# Varying a minibinder against elongation factor P

The target is elongation factor P from Alphaproteobacteria, possibly a single domain of it.

Target sequence: MPQAGRLDTLPIGTYQCTLPGDASGPAWHRVPDADFTILNASSYEAKGSSGVYLLRGDLVTFTRGPLKGTTLERTGRIMLRERADDGTLGEMRCVRAGQAD

Starting binder sequence: DDELSDEEFKEIVRQMIKIAEKILDNPSLSISTVKKLIGKNLTYKRAKKFFLSFFKAVITDDKTGKKASKKEIREDIKEFIKILKEILEELEKE

Predicted structure:
């Protein structure tokens, strides 16, 4: 059933972004400037400011706020990857952290 | 309740475009007026909920509660319409 998934929402929570590390250091390097928190169906917060996002199928587009112009691709229910303008996926992953108490 | 046929979904998307175009023409519409437009013209409960939530996010800054400018509202509604038209176009091609 494709209809409900065309426009959708990300799970509420904080998404923490990382890049791969190398063999001599940590397996992953955090990219805090890319972190964001989904507040509700269409709003997010990043870097202390709020904004608006849209999720179409698996494409996340930030339309307002500090991440405006950035596109991510949902590759799992709680995992997103950086997406370039040409549609290729970058190395950065953003994963929803466990629910805060 | 969760499933629509492709034809039913296309009609819901057309309804959403029509409402969004009305908001684009008058971005100072109140939340209560937009809620009435959505309730009167959109026949699927989950789409009503999504659209109202989206519009609420667009008209206010969730962190401060202050109203967004008309320019900001128009830009977000234009992007919403663009996405809806792309969805409809893809469904009609397939």
């Amino acid at each position: 059933m494709p209809q409900a998934g065309r426009l959708d929402t990300l799970p509420i929570g904080t998404y923490q972004c990382t890049l791969p590390g190398d063999a001599s250091g940590p397996a992953w390097h955090r990219v805090p400037d890319a972190d964001f928190t989904i507040l509700n169906a269409s709003s997010y917060e990043a870097k202390g400011s709020s904004g608006v996002y849209l999720l179409r199928g698996d494409l996340v587009t930030f339309t307002r706020g500090p991440l405006k112009g950035t596109t991510l691709e949902r590759t799992g229910r709680i995992m997103l990857r950086e997406r370039a303008d040409d549609g290729t996926l970058g190395e950065m992953r953003c994963v929803r952290a466990g629910q805060a108490d | 309740d969760d499933e629509l046929s492709d034809e039913e979904f296309k009609e819901i998307v057309r309804q959403m475009i029509k409402i969004a175009e009305k908001i684009l023409d008058n971005p100072s519409l109140s939340i209560s007026t937009v809620k009435k437009l959505i309730g009167k013209n959109l026949t699927y409960k989950r789409a009503k909920k999504f659209f109202l939530s989206f519009f609420k996010a667009v008209i206010t800054d969730d962190k401060t509660g202050k109203k967004a400018s008309k320019k900001e509202i128009r830009e977000d509604i234009k992007e919403f319409i663009k996405i809806l038209k792309e969805i409809l176009e893809e469904l009609e091609k397939e």

All structures and effects on binding here are computed rather than measured, so they may be mistaken.

## Helices 3 and 4 against the target's strands

How does a binder with the F80W mutation fare against the target, compared with the starting design?

It is predicted to fare worse. The binder's Phe80, in helix 4, rests against Leu54 on a target strand. With tryptophan there, the prediction finds no reliable placement for the binder. The larger double ring may not fit where the phenyl ring does, though there are no trustworthy new contacts to confirm this.

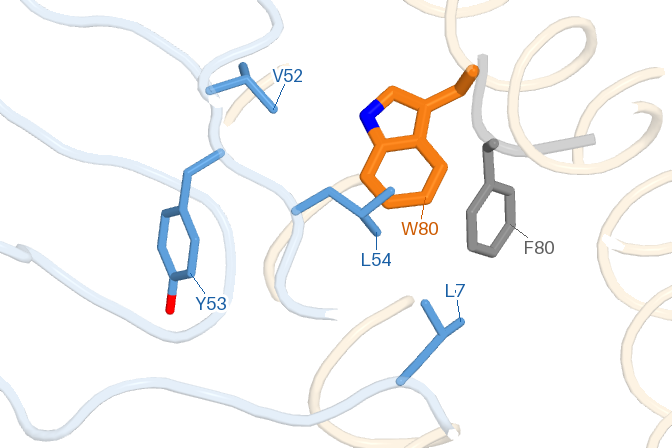
F80W near target Leu7, Val52, Tyr53 and Leu54, with the old side chain in gray, the new one in orange and the target's residues in blue. Here and below, any dashes link polar atoms that lie close in one sampled model; the text goes by what most predictions agree on, which may be fewer bonds.

Is a variant with K45P, G65V and F80W a tighter or a looser binder than the starting design?

Looser, by prediction, and the binder's position on the target is again uncertain. Its Lys45, in helix 3, and Gly65, in the following loop, make no lasting contact in the starting design. Proline can disrupt a helix and valine restricts a loop more than glycine does, but F80W is unfavorable alone, so neither can be blamed separately.

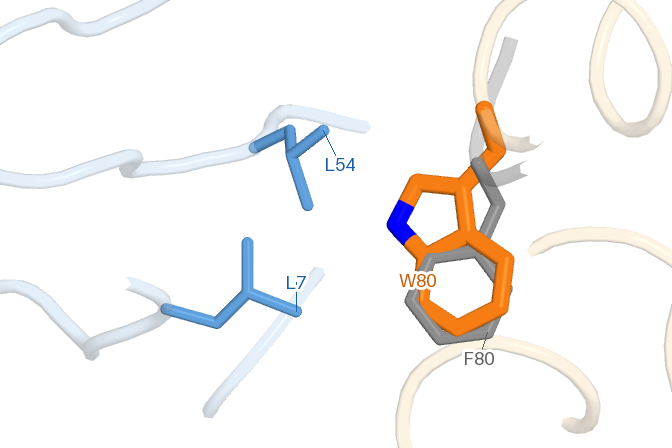
F80W beside target Leu7 and Leu54.

Suppose T60Y, A68P and E79I are introduced together. What happens to binding?

Probably little changes. In the binder's loop, Thr60 only grazes target Arg64, and Tyr60 finds no regular partner. Pro68 settles against Arg64, which Ala68 only brushes. In helix 4, Ile79 lies against target Thr63 just as Glu79 does, suggesting that this contact needs no charge. Small gains and losses could be cancelling, and the starting design remains the best design so far.

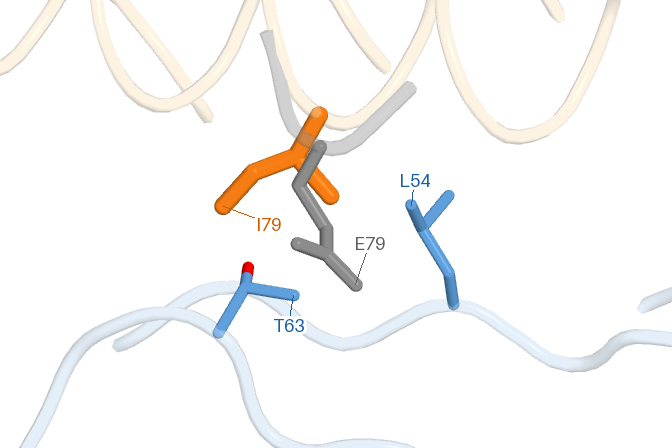
E79I beside target Leu54 and Thr63.

How does the I83K variant compare with the best design so far?

It is expected to fare worse. The binder's Ile83, in helix 4, nestles against target Leu54 and Arg56, whereas the lysine variant cannot be placed with confidence. A plausible reason is that lysine brings a positive charge next to both a nonpolar leucine and a positive arginine.

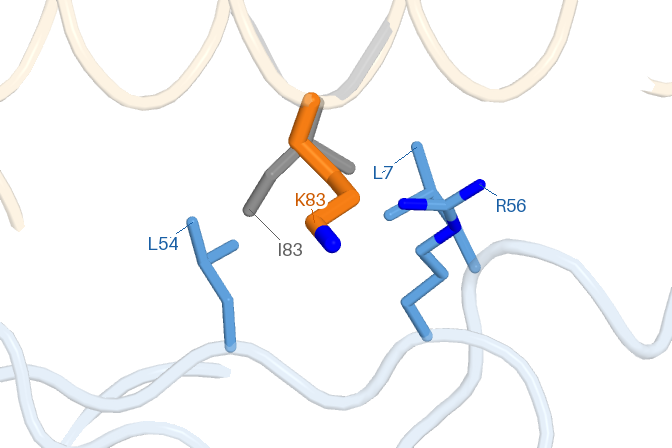
I83K near target Leu7, Leu54 and Arg56, with the variant laid onto the earlier design's pose.

Does F50V make a tighter or a looser binder?

A looser one, according to the prediction. The binder's Phe50, in helix 3, spans target Leu7, Thr9 and Leu54, bridging a loop and a strand. With valine, no dependable binding arrangement emerges. Valine is also hydrophobic but much shorter, so reach and surface area probably matter here.

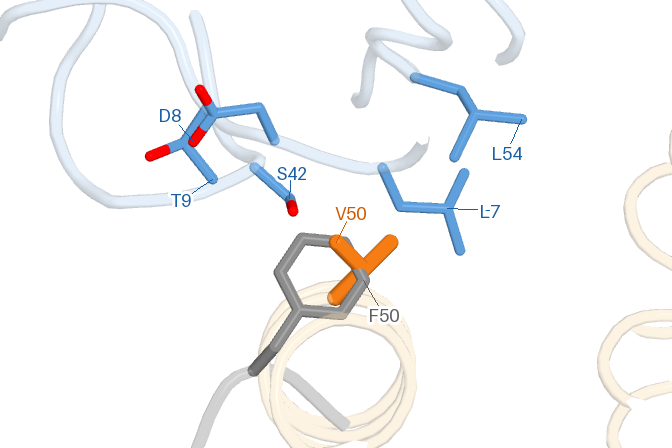
F50V among target Leu7, Asp8, Thr9, Ser42 and Leu54.

What happens to binding if the binder receives D6N, K10L and F54Y?

It likely improves. In helix 3, Tyr54 keeps the packing of Phe54 against target Ser42, Val52 and Leu54, and its hydroxyl may suit this partly polar patch. In helix 1, Asp6 skims target Pro2 and Gln3, while Asn6 skims Gln3 and Arg6. Neither lysine nor leucine at position 10 holds on to the target.

Elsewhere, the backbone of binder Ser5 gains a hydrogen bond to target Arg6, and binder Val58 and Ile87 now meet target Val52 and Gly5, respectively. No single mutation can take the credit, and all three are carried forward in the new best design so far.

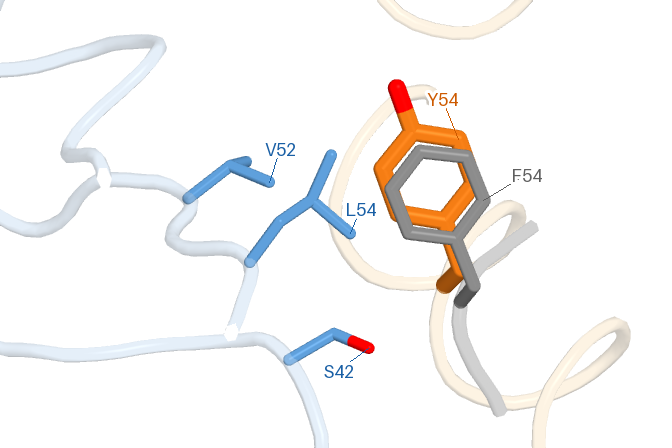
F54Y beside target Ser42, Val52 and Leu54.

How does the E86W variant fare against the target, compared with this updated design?

It fares worse in the prediction. The binder's Glu86, in helix 4, forms a salt bridge with target Arg56, and tryptophan replaces it with packing alone. Binder Ile83 also gains contact with Arg56, while binder Ser5 loses its bond to target Arg6. An aromatic ring can lie favorably against arginine, but here the opposite charge appears to be worth more.

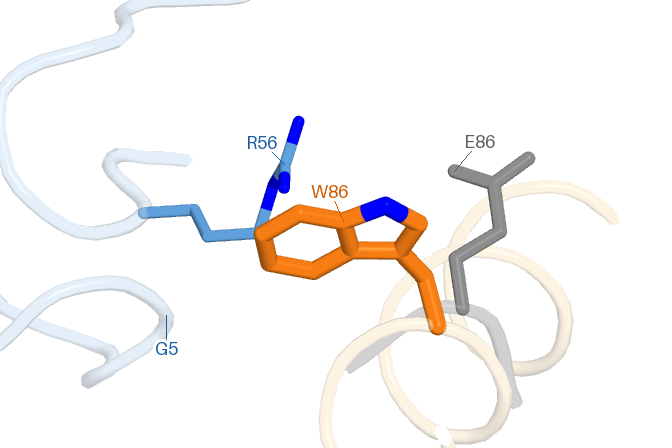
E86W near target Gly5 and Arg56.

## The binder's N-terminus and helix 1

Relative to the best design so far, is the D1S variant a tighter or a looser binder?

Neither; its predicted affinity is about the same. The binder's first residue stays clear of lasting contact as either aspartate or serine, which probably explains the indifference. Far along the chain, binder Lys63 gains a hydrogen bond to the backbone of target Gly48, and binder Ile87 leaves target Gly5. The mutation is not kept.

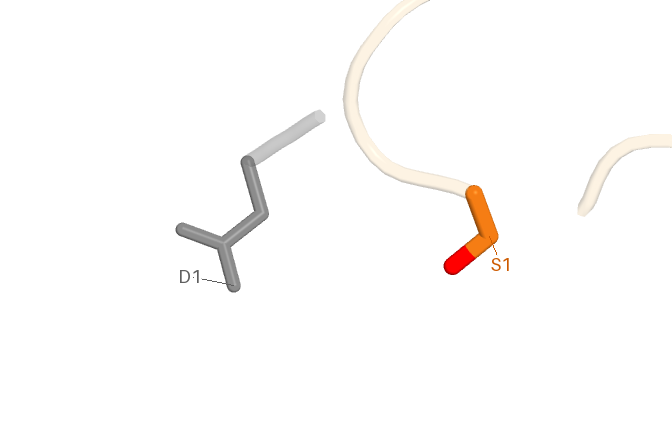
D1S, with the old binder laid onto the new pose and no target residue close enough to be drawn.

Suppose F9Y is introduced into the binder. What happens to its binding?

It is predicted to improve greatly. The binder's Phe9, in helix 1, lies against target Arg6. Tyrosine preserves that contact and adds a hydrogen bond to the backbone of target Leu7. Binder Lys63 also packs against target Gly48 and bonds to its backbone.

The side chains differ only by a hydroxyl, so the likely explanation is that this group anchors the target's N-terminal loop without sacrificing the ring's packing. F9Y joins the best design so far.

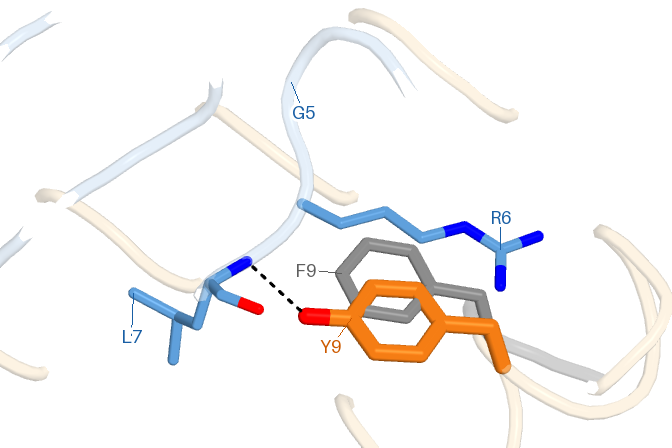
F9Y beside target Gly5, Arg6 and Leu7.

## The loop between helices 3 and 4

How does the D62Q variant compare with the best design so far?

It is predicted to fare better. The binder's Asp62 hydrogen-bonds to target Asn40 and Ser43. Gln62 gives up those bonds, leans on Ser43 and uses its own backbone to bond with target Ser50.

The contacts alone do not explain why this trade pays. A neutral amide may be cheaper to withdraw from water than a carboxylate, or the longer side chain may let the loop sit more comfortably. D62Q is carried forward.

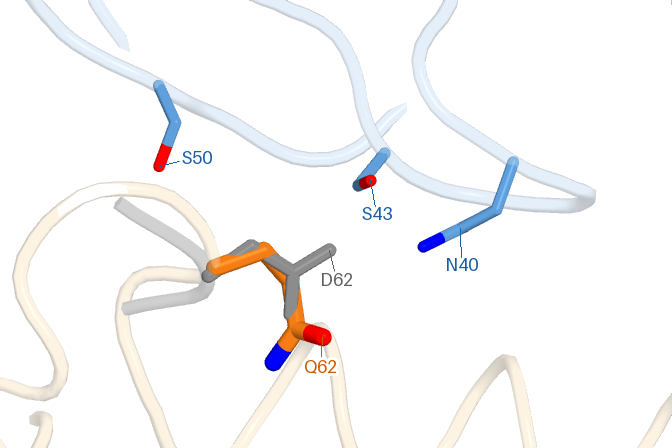
D62Q near target Asn40, Ser43 and Ser50.

Does D61N, at the neighboring position, tighten or loosen binding?

Neither, as the computed affinity roughly matches that of the best design so far. Aspartate and asparagine at binder position 61 both hydrogen-bond to target Ser50. They are similar in size, and serine can pair with either, so the charge seems dispensable. Asp61 stays.

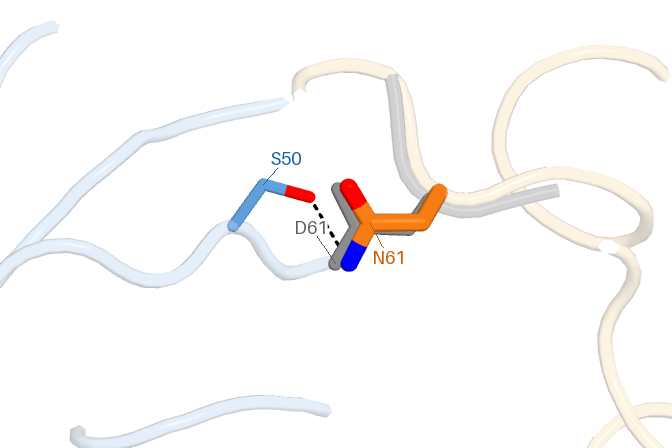
D61N beside target Ser50.

## The surface around target Leu54

Suppose K45P, G65V and F80W are introduced into the current design. What happens to its binding?

It probably weakens. Binder positions 45 and 65 remain without steady partners. Phe80 now reaches both Leu7 and Leu54 of the target, but Trp80 keeps only Leu54.

The surroundings rearrange too. Binder Tyr54 stops packing on target Ser42 and Leu54, and binder Gln62 leaves target Ser43. New contacts include binder Phe50 against target Ala41 and hydrogen bonds from helix 3 to target Asn40 and Ser42, but these apparently do not compensate.

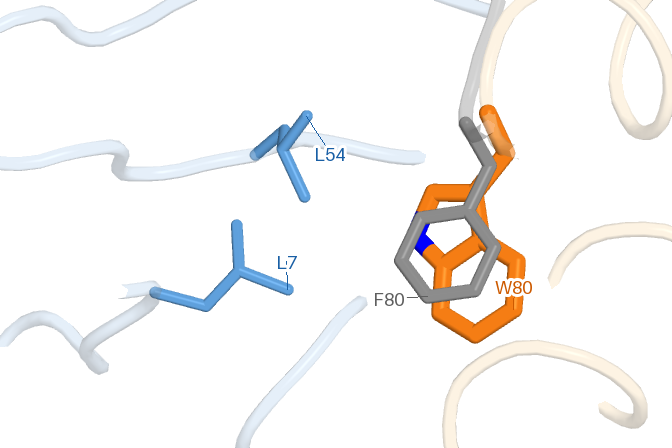
F80W near target Leu7 and Leu54.

How does a variant with K48R, F80W and I83V fare against the target?

It is expected to fare worse than the best design so far. Binder position 48, in helix 3, has no consistent contact as lysine or arginine. Trp80 again misses target Leu7, and Val83 retains target Leu54 but loses the contact that Ile83 makes with Arg56. The salt bridge from binder Glu75 to target Lys68 disappears, as does the hydrogen bond from binder Asp76 to target Thr63. A smaller neighbor does not rescue tryptophan in this combination, although valine's own effect is unknown.

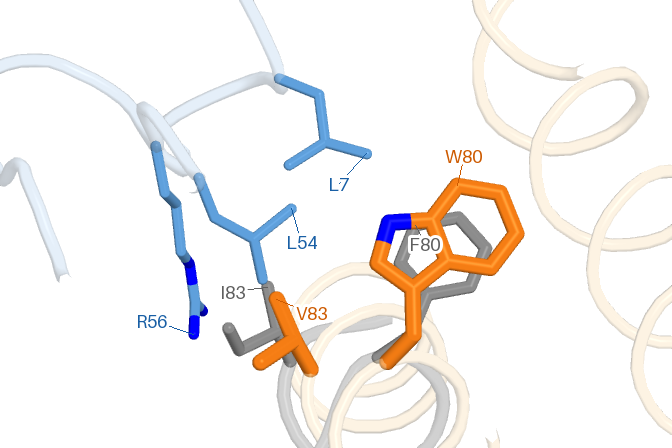
I83V and F80W beside target Leu7, Leu54 and Arg56.

With F80W alone, is the current design a tighter or a looser binder?

Looser, the prediction says. Trp80 touches target Leu54 but gives up Leu7. Binder Tyr54 gains a backbone hydrogen bond to target Ser42 while losing its packing on Leu54, and the Glu75 and Asp76 links lost in the previous variant are missing again. Those losses therefore need neither K48R nor I83V. The bulkier ring probably nudges helix 4 and its neighbors out of their preferred fit.

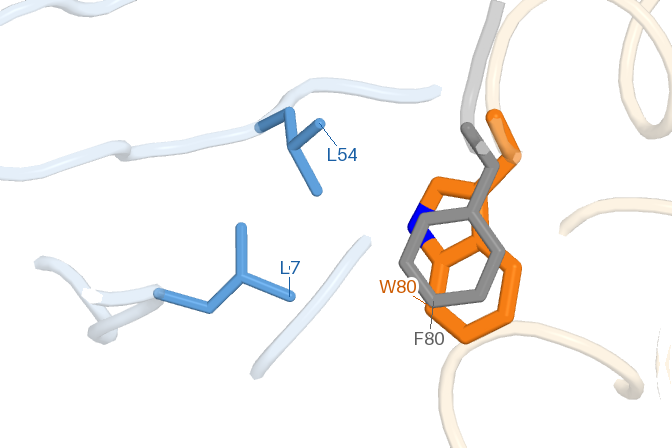
F80W as a single mutation, with target Leu7 and Leu54.

## The target's N-terminal loop

What happens to binding if Y9R is introduced?

Little change is predicted. The binder's Tyr9 engages target Arg6 and the backbone of Leu7, whereas Arg9 packs against target Gly5 and hydrogen-bonds to its backbone. Binder Ile12 and Met16 pick up target Ala4, and binder Arg46 meets target Gln3. In exchange, binder Leu4 and Asn6 lose their bonds to target Arg6, and binder Glu75 loses its salt bridge.

Unlike phenylalanine, both tyrosine and arginine can hydrogen-bond to the loop's backbone with their side chains, which may be why they perform alike. Tyr9 is retained.

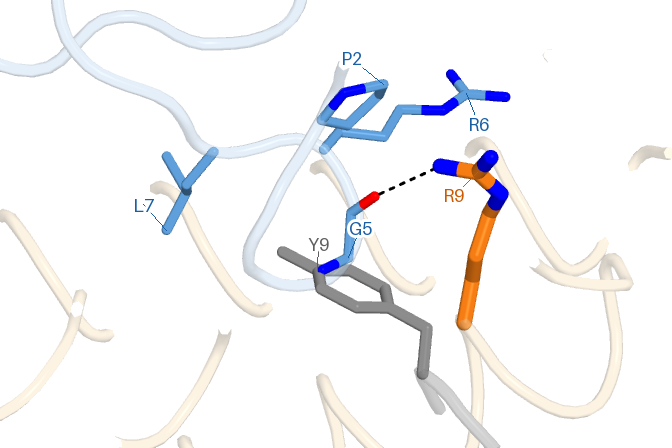
Y9R near target Pro2, Gly5, Arg6 and Leu7.

How does the L4F variant compare with the best design so far?

It fares about equally in the prediction. Position 4, in the binder's opening loop, bonds to target Arg6 through its backbone, which phenylalanine supplies as well as leucine. Other contacts shuffle: binder Phe51 gains target Leu7, for example, while binder Ile83 loses target Leu54. With no clear net benefit, Leu4 stays.

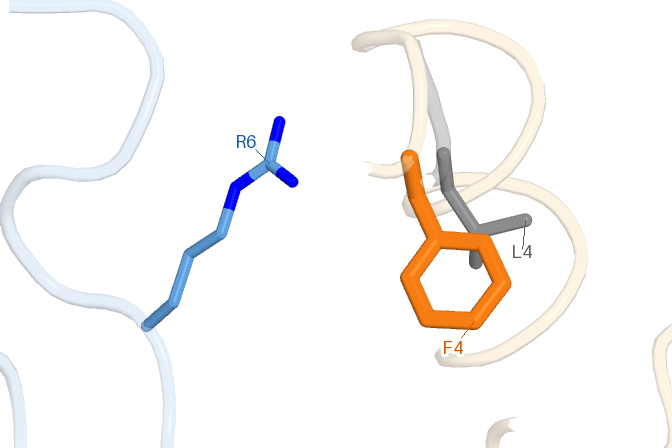
L4F beside target Arg6.

## The loop and helix 4 near target Arg64

Is a variant with D61N, G65V and D76E a tighter or a looser binder?

It is modelled as looser. In helix 4, Glu76 reproduces the hydrogen bond of Asp76 to target Thr63, along with its packing and salt bridge with Arg64. The binder's loop changes more: Asn61 loses target Ser50 and only brushes Arg64, while Val65, unlike Gly65, forms a backbone hydrogen bond to target Ser49.

Further hydrogen bonds appear with target Ser42 and Ser50, but binder Phe50, Ala57 and Gln62 lose their packing on target Thr9, Ser42 and Ser43, respectively. Since D61N alone preserves its bond, G65V, D76E or the combination probably shifts the loop.

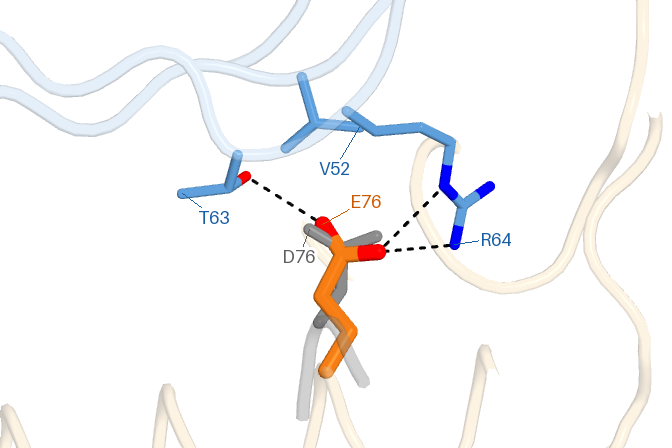
D76E near target Val52, Thr63 and Arg64.

## What this target wants from a binder

The best design overall carries D6N, F9Y, K10L, F54Y and D62Q. It is predicted to bind far better than the starting design, and its interface is modelled with confidence.

Final binder sequence: DDELSNEEYLEIVRQMIKIAEKILDNPSLSISTVKKLIGKNLTYKRAKKFFLSYFKAVITDQKTGKKASKKEIREDIKEFIKILKEILEELEKE

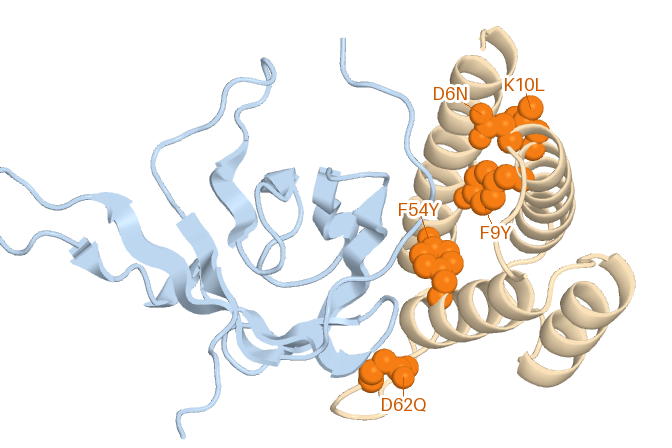
The whole final complex, with the target in pale blue, the binder in pale orange and the side chains that differ from the start as orange spheres.

The predictions favor a closely fitted, largely hydrophobic center over target Leu7, Val52 and Leu54, formed by binder Phe50, Tyr54, Phe80, Ile83 and Ile87. Phenylalanine is preferred to valine at 50 and to tryptophan at 80, and isoleucine to lysine at 83. Position 54 accommodates tyrosine, although its individual benefit is unresolved.

Along the target's N-terminal loop, the predictions favor a side chain at binder position 9 that both packs and hydrogen-bonds to the backbone, as tyrosine and arginine do. In the binder's loop between helices 3 and 4, they prefer glutamine to aspartate at 62 and accept aspartate or asparagine at 61.

Around the center, acidic binder residues meet basic target residues: Glu86 and Glu90 pair with Arg56, Asp76 with Arg64, and Glu75 with Lys68. Binder Lys63 reverses the pattern with target Glu45. Of these pairs, only that of Glu86 is probed by a single mutation, and the prediction favors keeping its charge. Binder positions 1 and 4 appear tolerant. The predictions argue against overfilling, hollowing out or charging the center, and against trading close packing for extra hydrogen bonds nearby.